The surface that the binder covers on this target, an antirestriction protein from an unclassified Paraburkholderia, is made mostly of helices and loops, with a little strand. It mixes aromatic and aliphatic side chains with polar and charged ones.

Here is the target: MARKKPAGIVAKLVPESRRLRFLPKMLGKFLWPVAENLVYSCAAKLSPEYAHGAWNFYELSNGSFYLAPRAPERMTLRIEGNQFDSTMSADAAGITISLFVLNRLIWTIHEQGGNYDPQVEQYYALREYAKQHAEGGLILRAID

And here is the starting minibinder, 75 residues long: DKQFYSFEARLNGKEIPAQDLIESEEQKKEYNKLLKELISSKDEKEKDKILEKLFKLLSEAIESYAKKHGIKLEQ

Predicted structure:
């Protein structure tokens, strides 16, 4: 009874050849442009130092996904509503931003009376990955 | 599904997100308006028309950006 862990969740970098079809695969025909725009706007809002740039896409073995900036290697996130002001890796920041994006999508779909169940599943699956991440403590505090 | 691509453009080997590609404030307002309409619409045919407008706006923005920055477009 010492401990029980879920099986490790694997993140795989989406290769350049599959990049353009990835977000439609994960979010469907209509949500992906909104989600992509939210990624950039959330990054700018949550990180004062965000300077735009390329992002990596990661597919998770549990069915979710996230996006993370390729640079800089570390980012400061400032989230006033959660009293969060800390620096983390770009990978952890990307997971955090992606969780905010999924949460925003859920609320927007809910307000329009749509079916947000797939996005709730994606949100919690990404959150499970965040729990095992080396910077999971920071990620979970940021979204608290 | 032939329209299922990122709004990023690749010009001279760089990825340029739509928010940076669209330099006109008027076009930025229209872009954001279309995104809001896309998620709020309940009709798939209406959503398809909104997507067409988004891709047209993006195509116009790519042309303007390339012209302004001296980038040759060949497709």
């Amino acid at each position: 009874m010492a401990r029980k862990k879920p099986a490790g969740i694997v993140a795989k970098l989406v290769p350049e050849s599959r990049r353009l079809r990835f977000l439609p695969k994960m979010l469907g025909k209509f949500l992906w442009p909104v989600a992509e725009n939210l990624v950039y706007s959330c990054a700018a809002k949550l990180s004062p130092e965000y300077a735009h740039g390329a992002w990596n896409f990661y597919e998770l073995s549990n069915g979710s996904f996230y996006l993370a900036p390729r640079a800089p290697e570390r980012m400061t996130l400032r989230i006033e509503g959660n009293q969060f002001d800390s620096t983390m890796s770009a990978d952890a920041a990307g997971i955090t931003i992606s969780l905010f994006v999924l949460n925003r999508l859920i609320w927007t779909i809910h307000e329009q009376g749509g079916n947000y169940d797939p996005q709730v599943e994606q949100y919690y699956a990404l959150r499970e990955y965040a729990k095992q991440h080396a910077e999971g403590g920071l990620i979970l505090r940021a979204i608290d | 599904d032939k329209q299922f691509y990122s709004f990023e453009a690749r010009l001279n080997g760089k990825e340029i997100p739509a928010q940076d590609l669209i330099e006109s404030e008027e076009q930025k307002k229209e872009y954001n308006k279309l995104l809001k309409e896309l998620i709020s619409s309940k009709d798939e045919k209406e959503k398809d028309k909104i997507l067409e407008k988004l891709f047209k706006l993006l195509s116009e923005a790519i042309e303007s950006y390339a012209k302004k920055h001296g980038i040759k477009l060949e497709q």

All structures and outcomes here are computed predictions, and real binding may differ. Each variant is made from the working design, the best so far, and compared with it.

Would the binder bind better or worse after Q to M at position 3? Neither, it is predicted to be similar. This loop position makes no lasting contact with the target as either residue. The binder's E8 and S40 lose contacts at no apparent cost, and the starting sequence remains the working design.

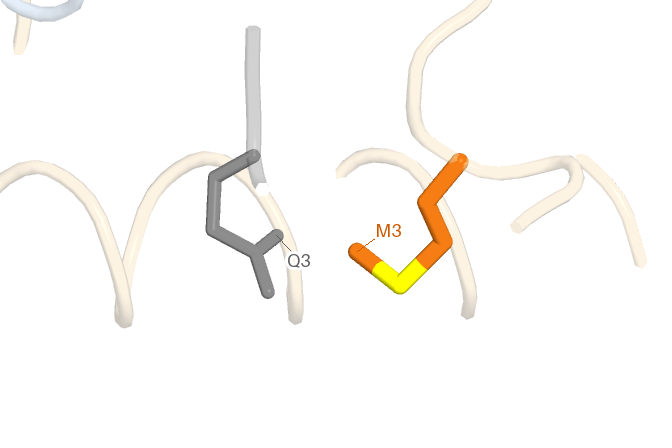
Q to M at position 3, with no target residue near enough to draw; in the close-ups, old side chains are gray, new ones orange and target residues blue. Here and below, any dashes link polar atoms that lie close in one sampled model; the description keeps to bonds found in a majority of the models.

F to M at position 7: keep or toss, binding-wise? Keep; predicted binding improves greatly. In the binder's loop, F7 lies against the target's W32 and P33. M7 retains the backbone hydrogen bond to the target's E36 but settles among E36, V39, Y40, W55, F57 and L67. A flexible, unbranched side chain plausibly enters this largely hydrophobic pocket more easily than a rigid ring. The binder's E8 also gains a salt bridge to the target's R70. This becomes the working design.

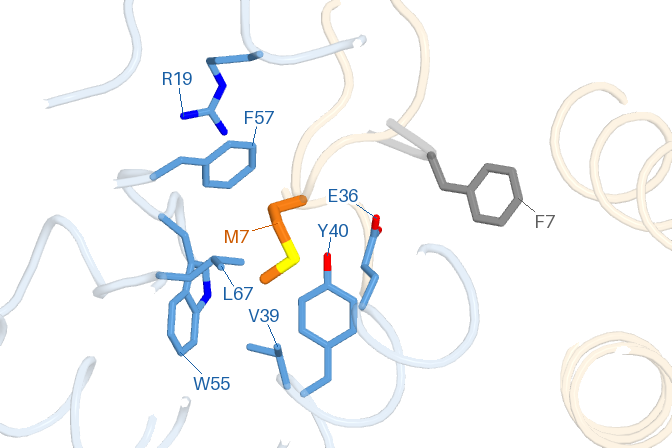
F to M at position 7, with target residues including E36, V39, Y40, W55, F57 and L67.

Is P to S at position 17 a stronger binder, a weaker binder or no change? Much weaker, by prediction, and the binder can no longer be placed reliably. P17, in the binder's second strand, rests against the target's G53. Serine gives up both the nonpolar ring and its restraint on the backbone, and either loss could matter. Proline stays.

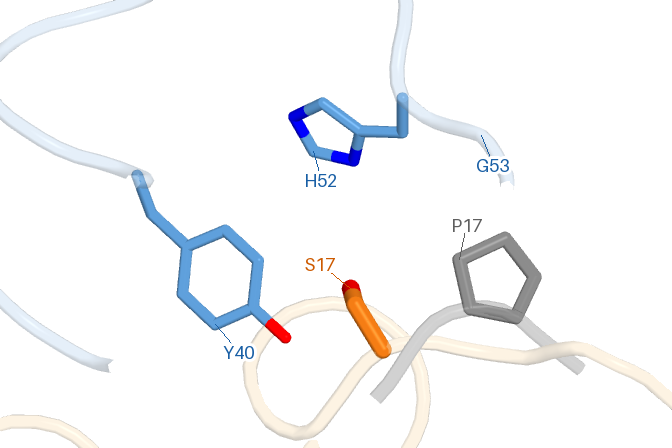
P to S at position 17, laid onto the earlier pose beside the target's Y40, H52 and G53.

Would D to E at position 48 disrupt binding to the target? No, modelled binding looks undisturbed. From the binder's second helix, either acid forms a salt bridge with the target's K29 and leans on its F30. The site seems to accept the extra methylene, but with nothing gained, D48 remains.

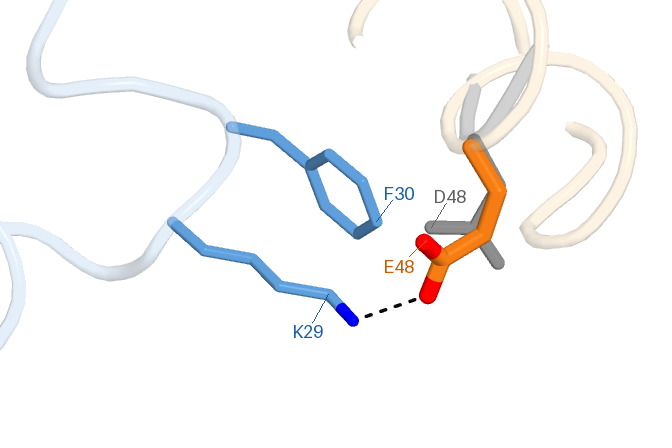
D to E at position 48, with the target's K29 and F30.

With A to I at position 61, does the binder become less sticky toward the target? Yes, it is predicted to be less sticky. Neither residue at this position in the second helix keeps contact with the target. Elsewhere, the binder's A18 and L54 newly meet the target's Y40 and P33, respectively, which does not explain a decline. The variant is set aside.

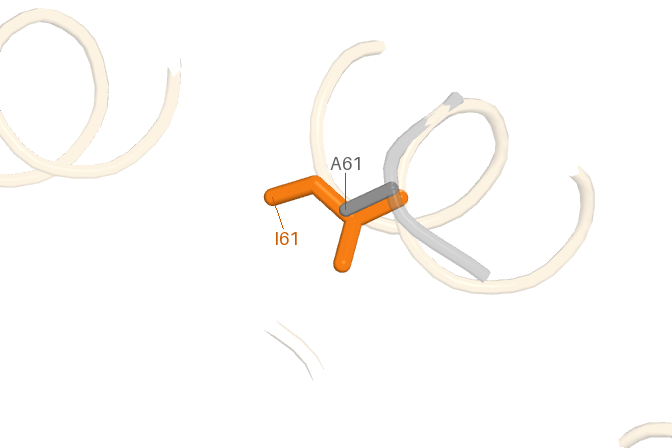
A to I at position 61, with no target residue close enough to draw.

What is the call on M to W at position 7: keep, cut or indifferent? Cut; predicted binding worsens. W7 adds a hydrogen bond to the target's E36 and still touches Y40 and F57, but it loses V39, W55 and L67. The broad indole probably cannot sit as deep as methionine. The salt bridges from the binder's E8 and E15 to the target's R70 also disappear.

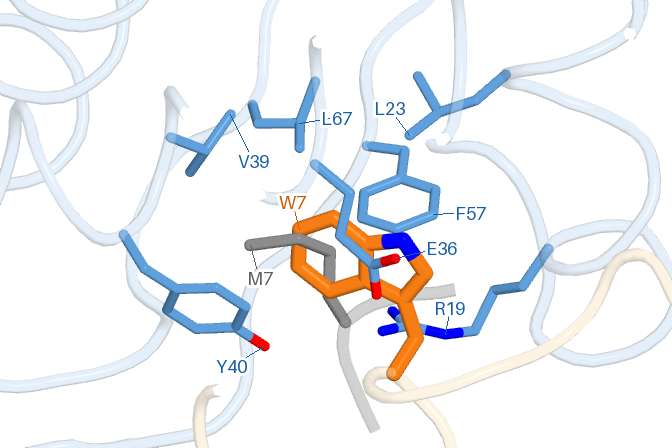
M to W at position 7, with target residues including E36, V39, Y40, F57 and L67.

Would binding be better or worse with M to W at position 7 together with Q to Y at position 19? Far worse, apparently, with no dependable pose predicted. In the working design, the binder's loop residue Q19 hydrogen-bonds to the target's Y50 and H52 and touches Y40. Tryptophan was already unfavorable alone, and replacing this amide with a bulky ring may compound the harm, though the tyrosine is not tested by itself. Neither mutation is kept.

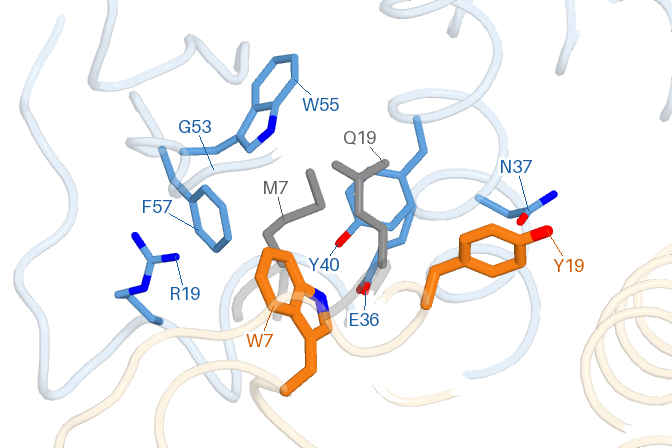
M to W at position 7 and Q to Y at position 19, laid onto the earlier pose near target residues including E36, N37, Y40 and W55.

Y to W at position 5, along with D to L at position 48: keep or toss? Toss; computed binding worsens sharply. The binder's Y5 only grazes the target's L20, W32 and E36, whereas W5 lies against L20 and makes a backbone hydrogen bond with it. L48 still touches the target's F30 but cannot form the salt bridge to K29. The binder's M7 also slips off the target's V39 and Y40. Either the lost charge or a displaced loop could be responsible, and this variant cannot separate them.

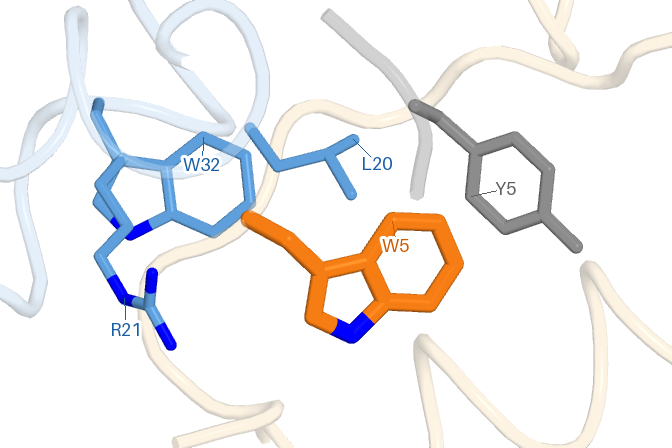
Y to W at position 5, with the target's L20, R21 and W32.

Which bin does L to Q at position 51 belong in: stronger, weaker or no change? Much weaker, the prediction says. L51, in the binder's second helix, nestles against the target's K29 and F30. Glutamine keeps the F30 contact and hydrogen-bonds to the backbone of K29, but that bond probably does not repay the cost of taking a polar amide out of water. Leucine stays.

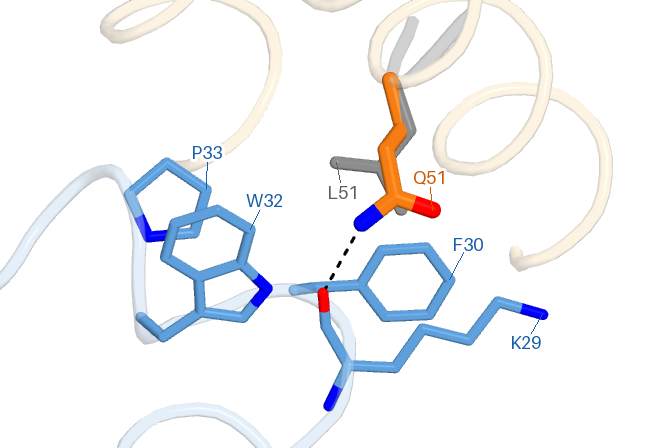
L to Q at position 51, with the target's K29, F30, W32 and P33.

Would L to A at position 51 disrupt binding? Yes, predicted binding is severely disrupted, and no trustworthy pose emerges. Alanine is nonpolar but probably too short to cover the target's K29 and F30. Taken with the glutamine result, this suggests that the position needs both bulk and hydrophobicity, so L51 remains.

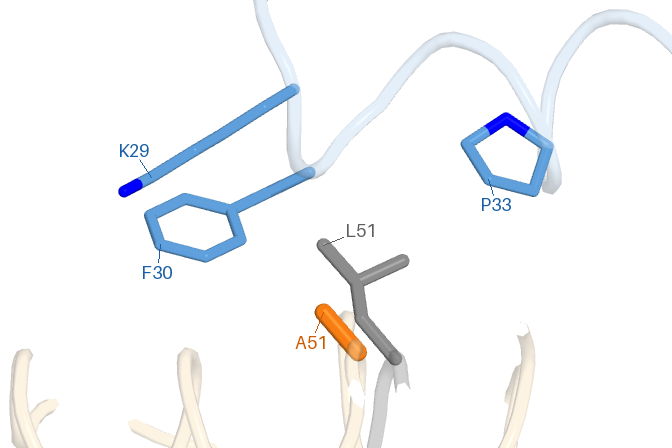
L to A at position 51, with the target's K29, F30 and P33.

Does the binder become less sticky with Q to V at position 3 and A to V at position 18? No, it is expected to become stickier. The binder's Q3 brushes the target's L20, and V3 makes no lasting contact. A18 only skims the target's E36 and Y40, while V18 hydrogen-bonds to Y40 through its backbone. The binder's P17 also meets Y40, and its E8 trades the target's R70 for A54 and the backbone of W55. Better seating around Y40 may explain the gain, but neither mutation is tested alone. Both enter the working design.

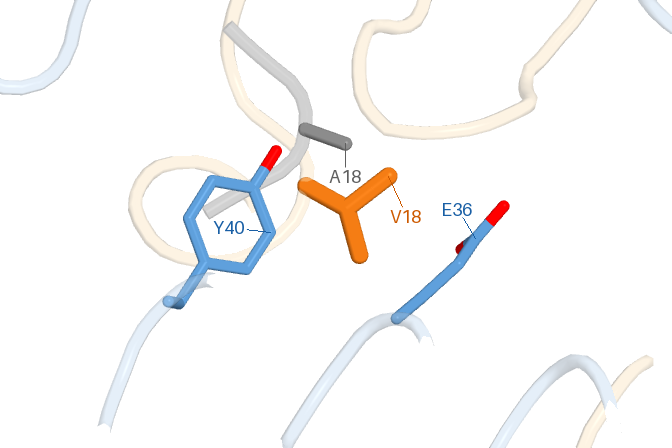
A to V at position 18, with the target's E36 and Y40.

Keep, cut or indifferent on F to P at position 4? Indifferent; predicted binding is flat. The binder's F4 rests on the target's L20, which proline hardly reaches, while the binder's V3 picks up the target's W32. An aromatic ring seems dispensable in this part of the loop, but the working design stays as it is.

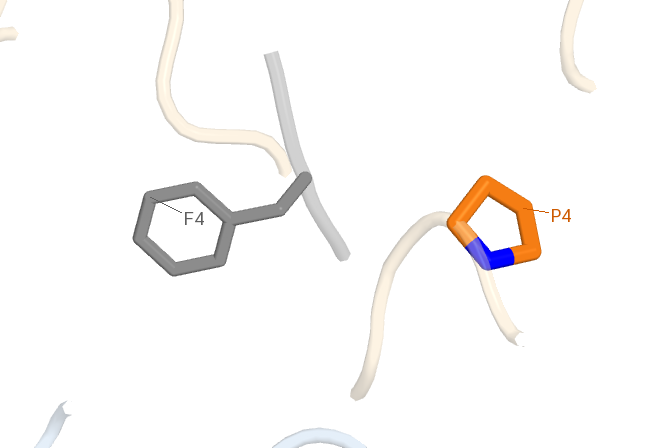
F to P at position 4, with no target residue close enough to draw.

Would the binder do better or worse after E to H at position 15? Much worse, according to the prediction. E15, in the binder's second strand, forms a salt bridge with the target's R70. Histidine, mostly uncharged, loses that pairing and only brushes the target's E16. The binder's E8 also lets go of the target's A54 and W55, so the harm may extend to the neighboring strand. Glutamate stays.

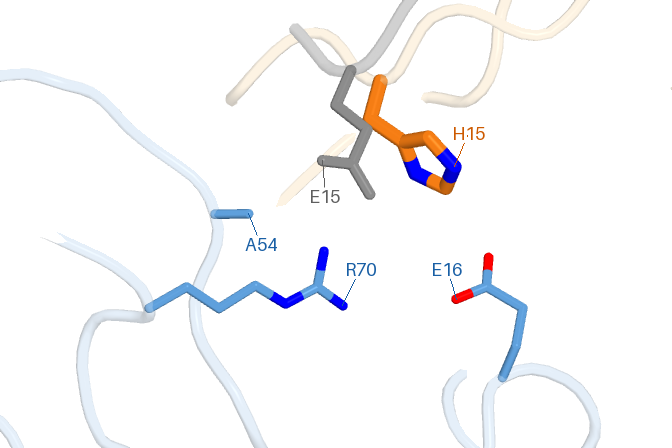
E to H at position 15, with the target's E16, A54 and R70.

A to I at position 61, now with V3 and V18 in the binder: keep or toss? Keep; predicted binding improves. Position 61 still has no lasting contact with the target, yet the binder's first loop rearranges. M7 gains the target's W32 and P33, Y5 takes over from F4 against the target's L20, and S6 releases the target's R19 and F57. Isoleucine may act through the binder's own packing, though the contacts do not show why it hurt earlier and helps here. Its effect appears to depend on the surrounding sequence. This is the new working design.

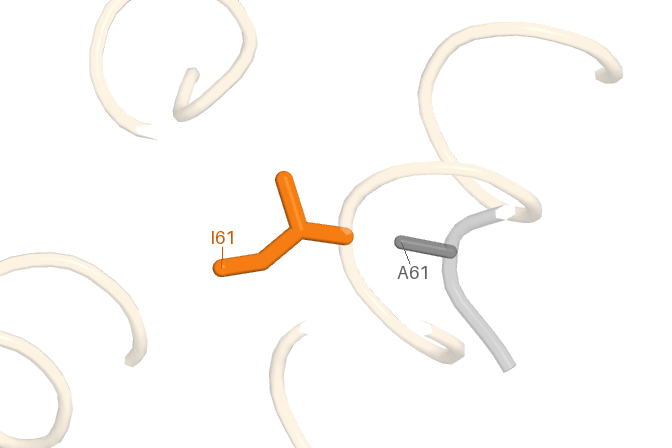
A to I at position 61, with no target residue within drawing range.

Does M to R at position 7 sort as stronger, weaker or no change? Much weaker, as modelled. The binder's M7 now lies against the target's W32, P33 and E36, with its backbone still bonded to E36. Arginine might seem a partner for that glutamate, but it touches only W32, and the whole pose shifts. New salt bridges from the binder's E8 and R10, to the target's R19 and E16 respectively, do not rescue it. A charged tip probably suits this largely nonpolar patch poorly, and methionine stays.

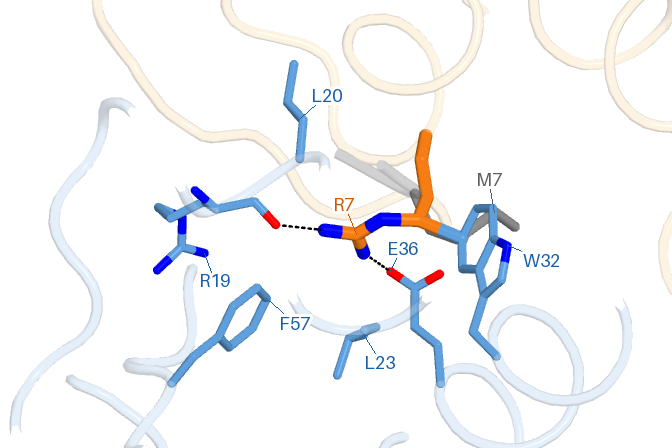
M to R at position 7, with target residues including R19, L20, W32 and E36.

Would F to Y at position 55 disrupt binding? Yes, a large loss is predicted. Both rings reach the target's W32 from the binder's second helix, so the local contact does not explain it. Elsewhere, the binder's M7 leaves the target's W32 and its Y5 leaves the target's L20. The added hydroxyl may crowd or be awkwardly buried where helix and loop meet the target. F55 remains.

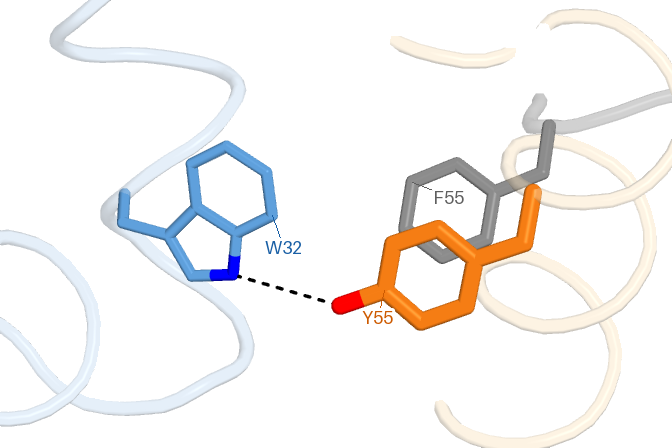
F to Y at position 55, with the target's W32.

Is the binder less sticky with Q to N at position 19? Yes, far less sticky in the prediction. The binder's Q19 now hydrogen-bonds to the target's N37 and S41. Asparagine makes neither bond and rests against the target's Y40 instead, while the binder's M7 loses the target's W32 and P33. The amide is the same, so the likely problem is its shorter reach. Glutamine stays.

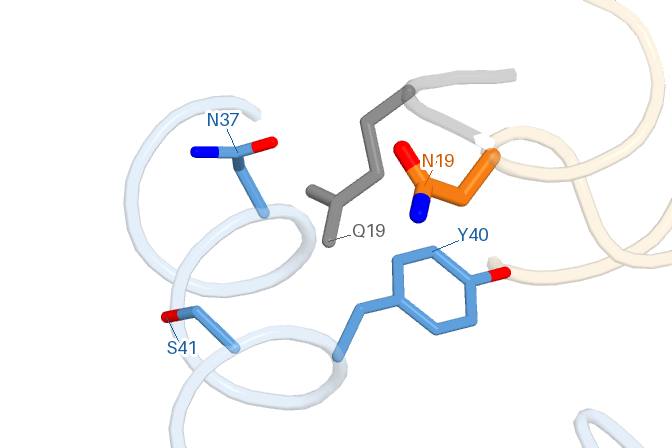
Q to N at position 19, with the target's N37, Y40 and S41.

And the call on K to E at position 47: keep, cut or indifferent? Cut; predicted binding falls steeply, leaving no credible pose. The binder's K47 lies against the target's F30, where lysine's long hydrocarbon stem can cover an aromatic face. Glutamate is shorter and adds negative charge near the binder's own E44 and D48, which might unsettle the helix. Without a pose, both explanations remain tentative.

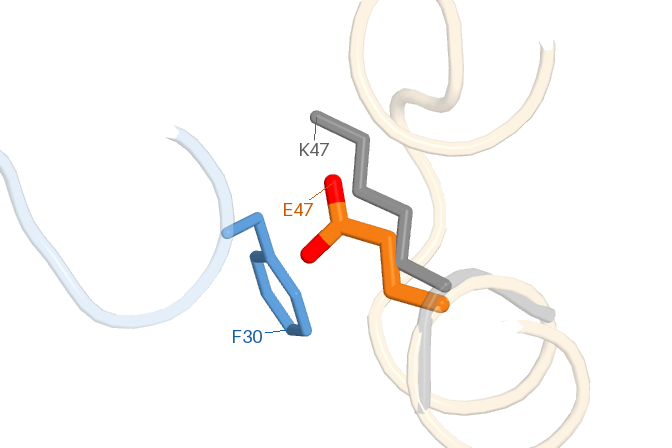
K to E at position 47, laid onto the earlier pose beside the target's F30.

Would the binder bind better or worse after I to V at position 16? Worse, the prediction suggests. I16, in the binder's second strand, touches the target's H52. Valine is one carbon shorter and loses that contact, and a new one between the binder's Y5 and the target's R21 apparently does not compensate. Isoleucine stays.

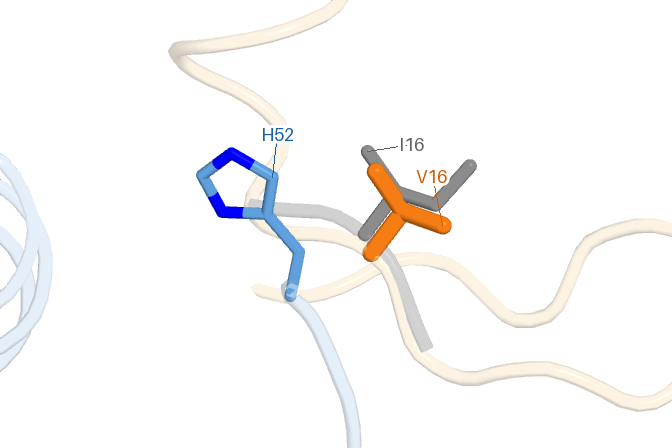
I to V at position 16, with the target's H52.

The best design overall carries Q to V at position 3, F to M at position 7, A to V at position 18 and A to I at position 61. It is predicted to bind far better than the start, with a confidently modelled interface.

Its sequence is: DKVFYSMEARLNGKEIPVQDLIESEEQKKEYNKLLKELISSKDEKEKDKILEKLFKLLSEIIESYAKKHGIKLEQ

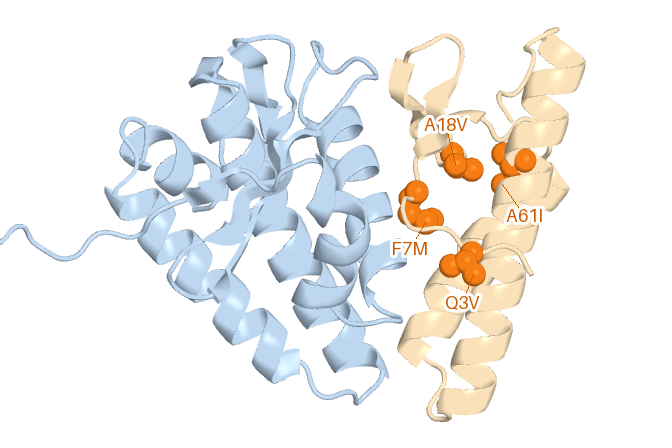
The whole final complex, with the target in pale blue, the binder in pale orange and the side chains that differ from the start as orange spheres.

So what does this target want from a binder? The predictions favor nonpolar cover for the target's stretch from K29 to V34. On the binder, that means a full-sized hydrophobic residue at 51, phenylalanine without a hydroxyl at 55 and lysine at 47. An acid at 48, of either length, pairs with the target's K29. The binder's L35, L38 and I39 extend this cover, although they were never varied.

At binder position 7, the predictions favor flexible, uncharged methionine over aromatic rings or arginine. Its side chain changes partners between designs, while its backbone holds on to the target's E36. Along the binder's second strand and the following loop, they favor glutamate at 15, although its salt bridge is absent from the final model, isoleucine and proline at 16 and 17 against the target's H52, and glutamine at 19 to reach the target's N37 and S41.

Binder positions 3 and 4 look tolerant, and isoleucine at 61 is favored only in the design carrying valines at 3 and 18. The predictions argue against shortening side chains that just reach the target, putting polar groups into its nonpolar patches, and assuming that a new hydrogen bond or salt bridge will pay for lost packing.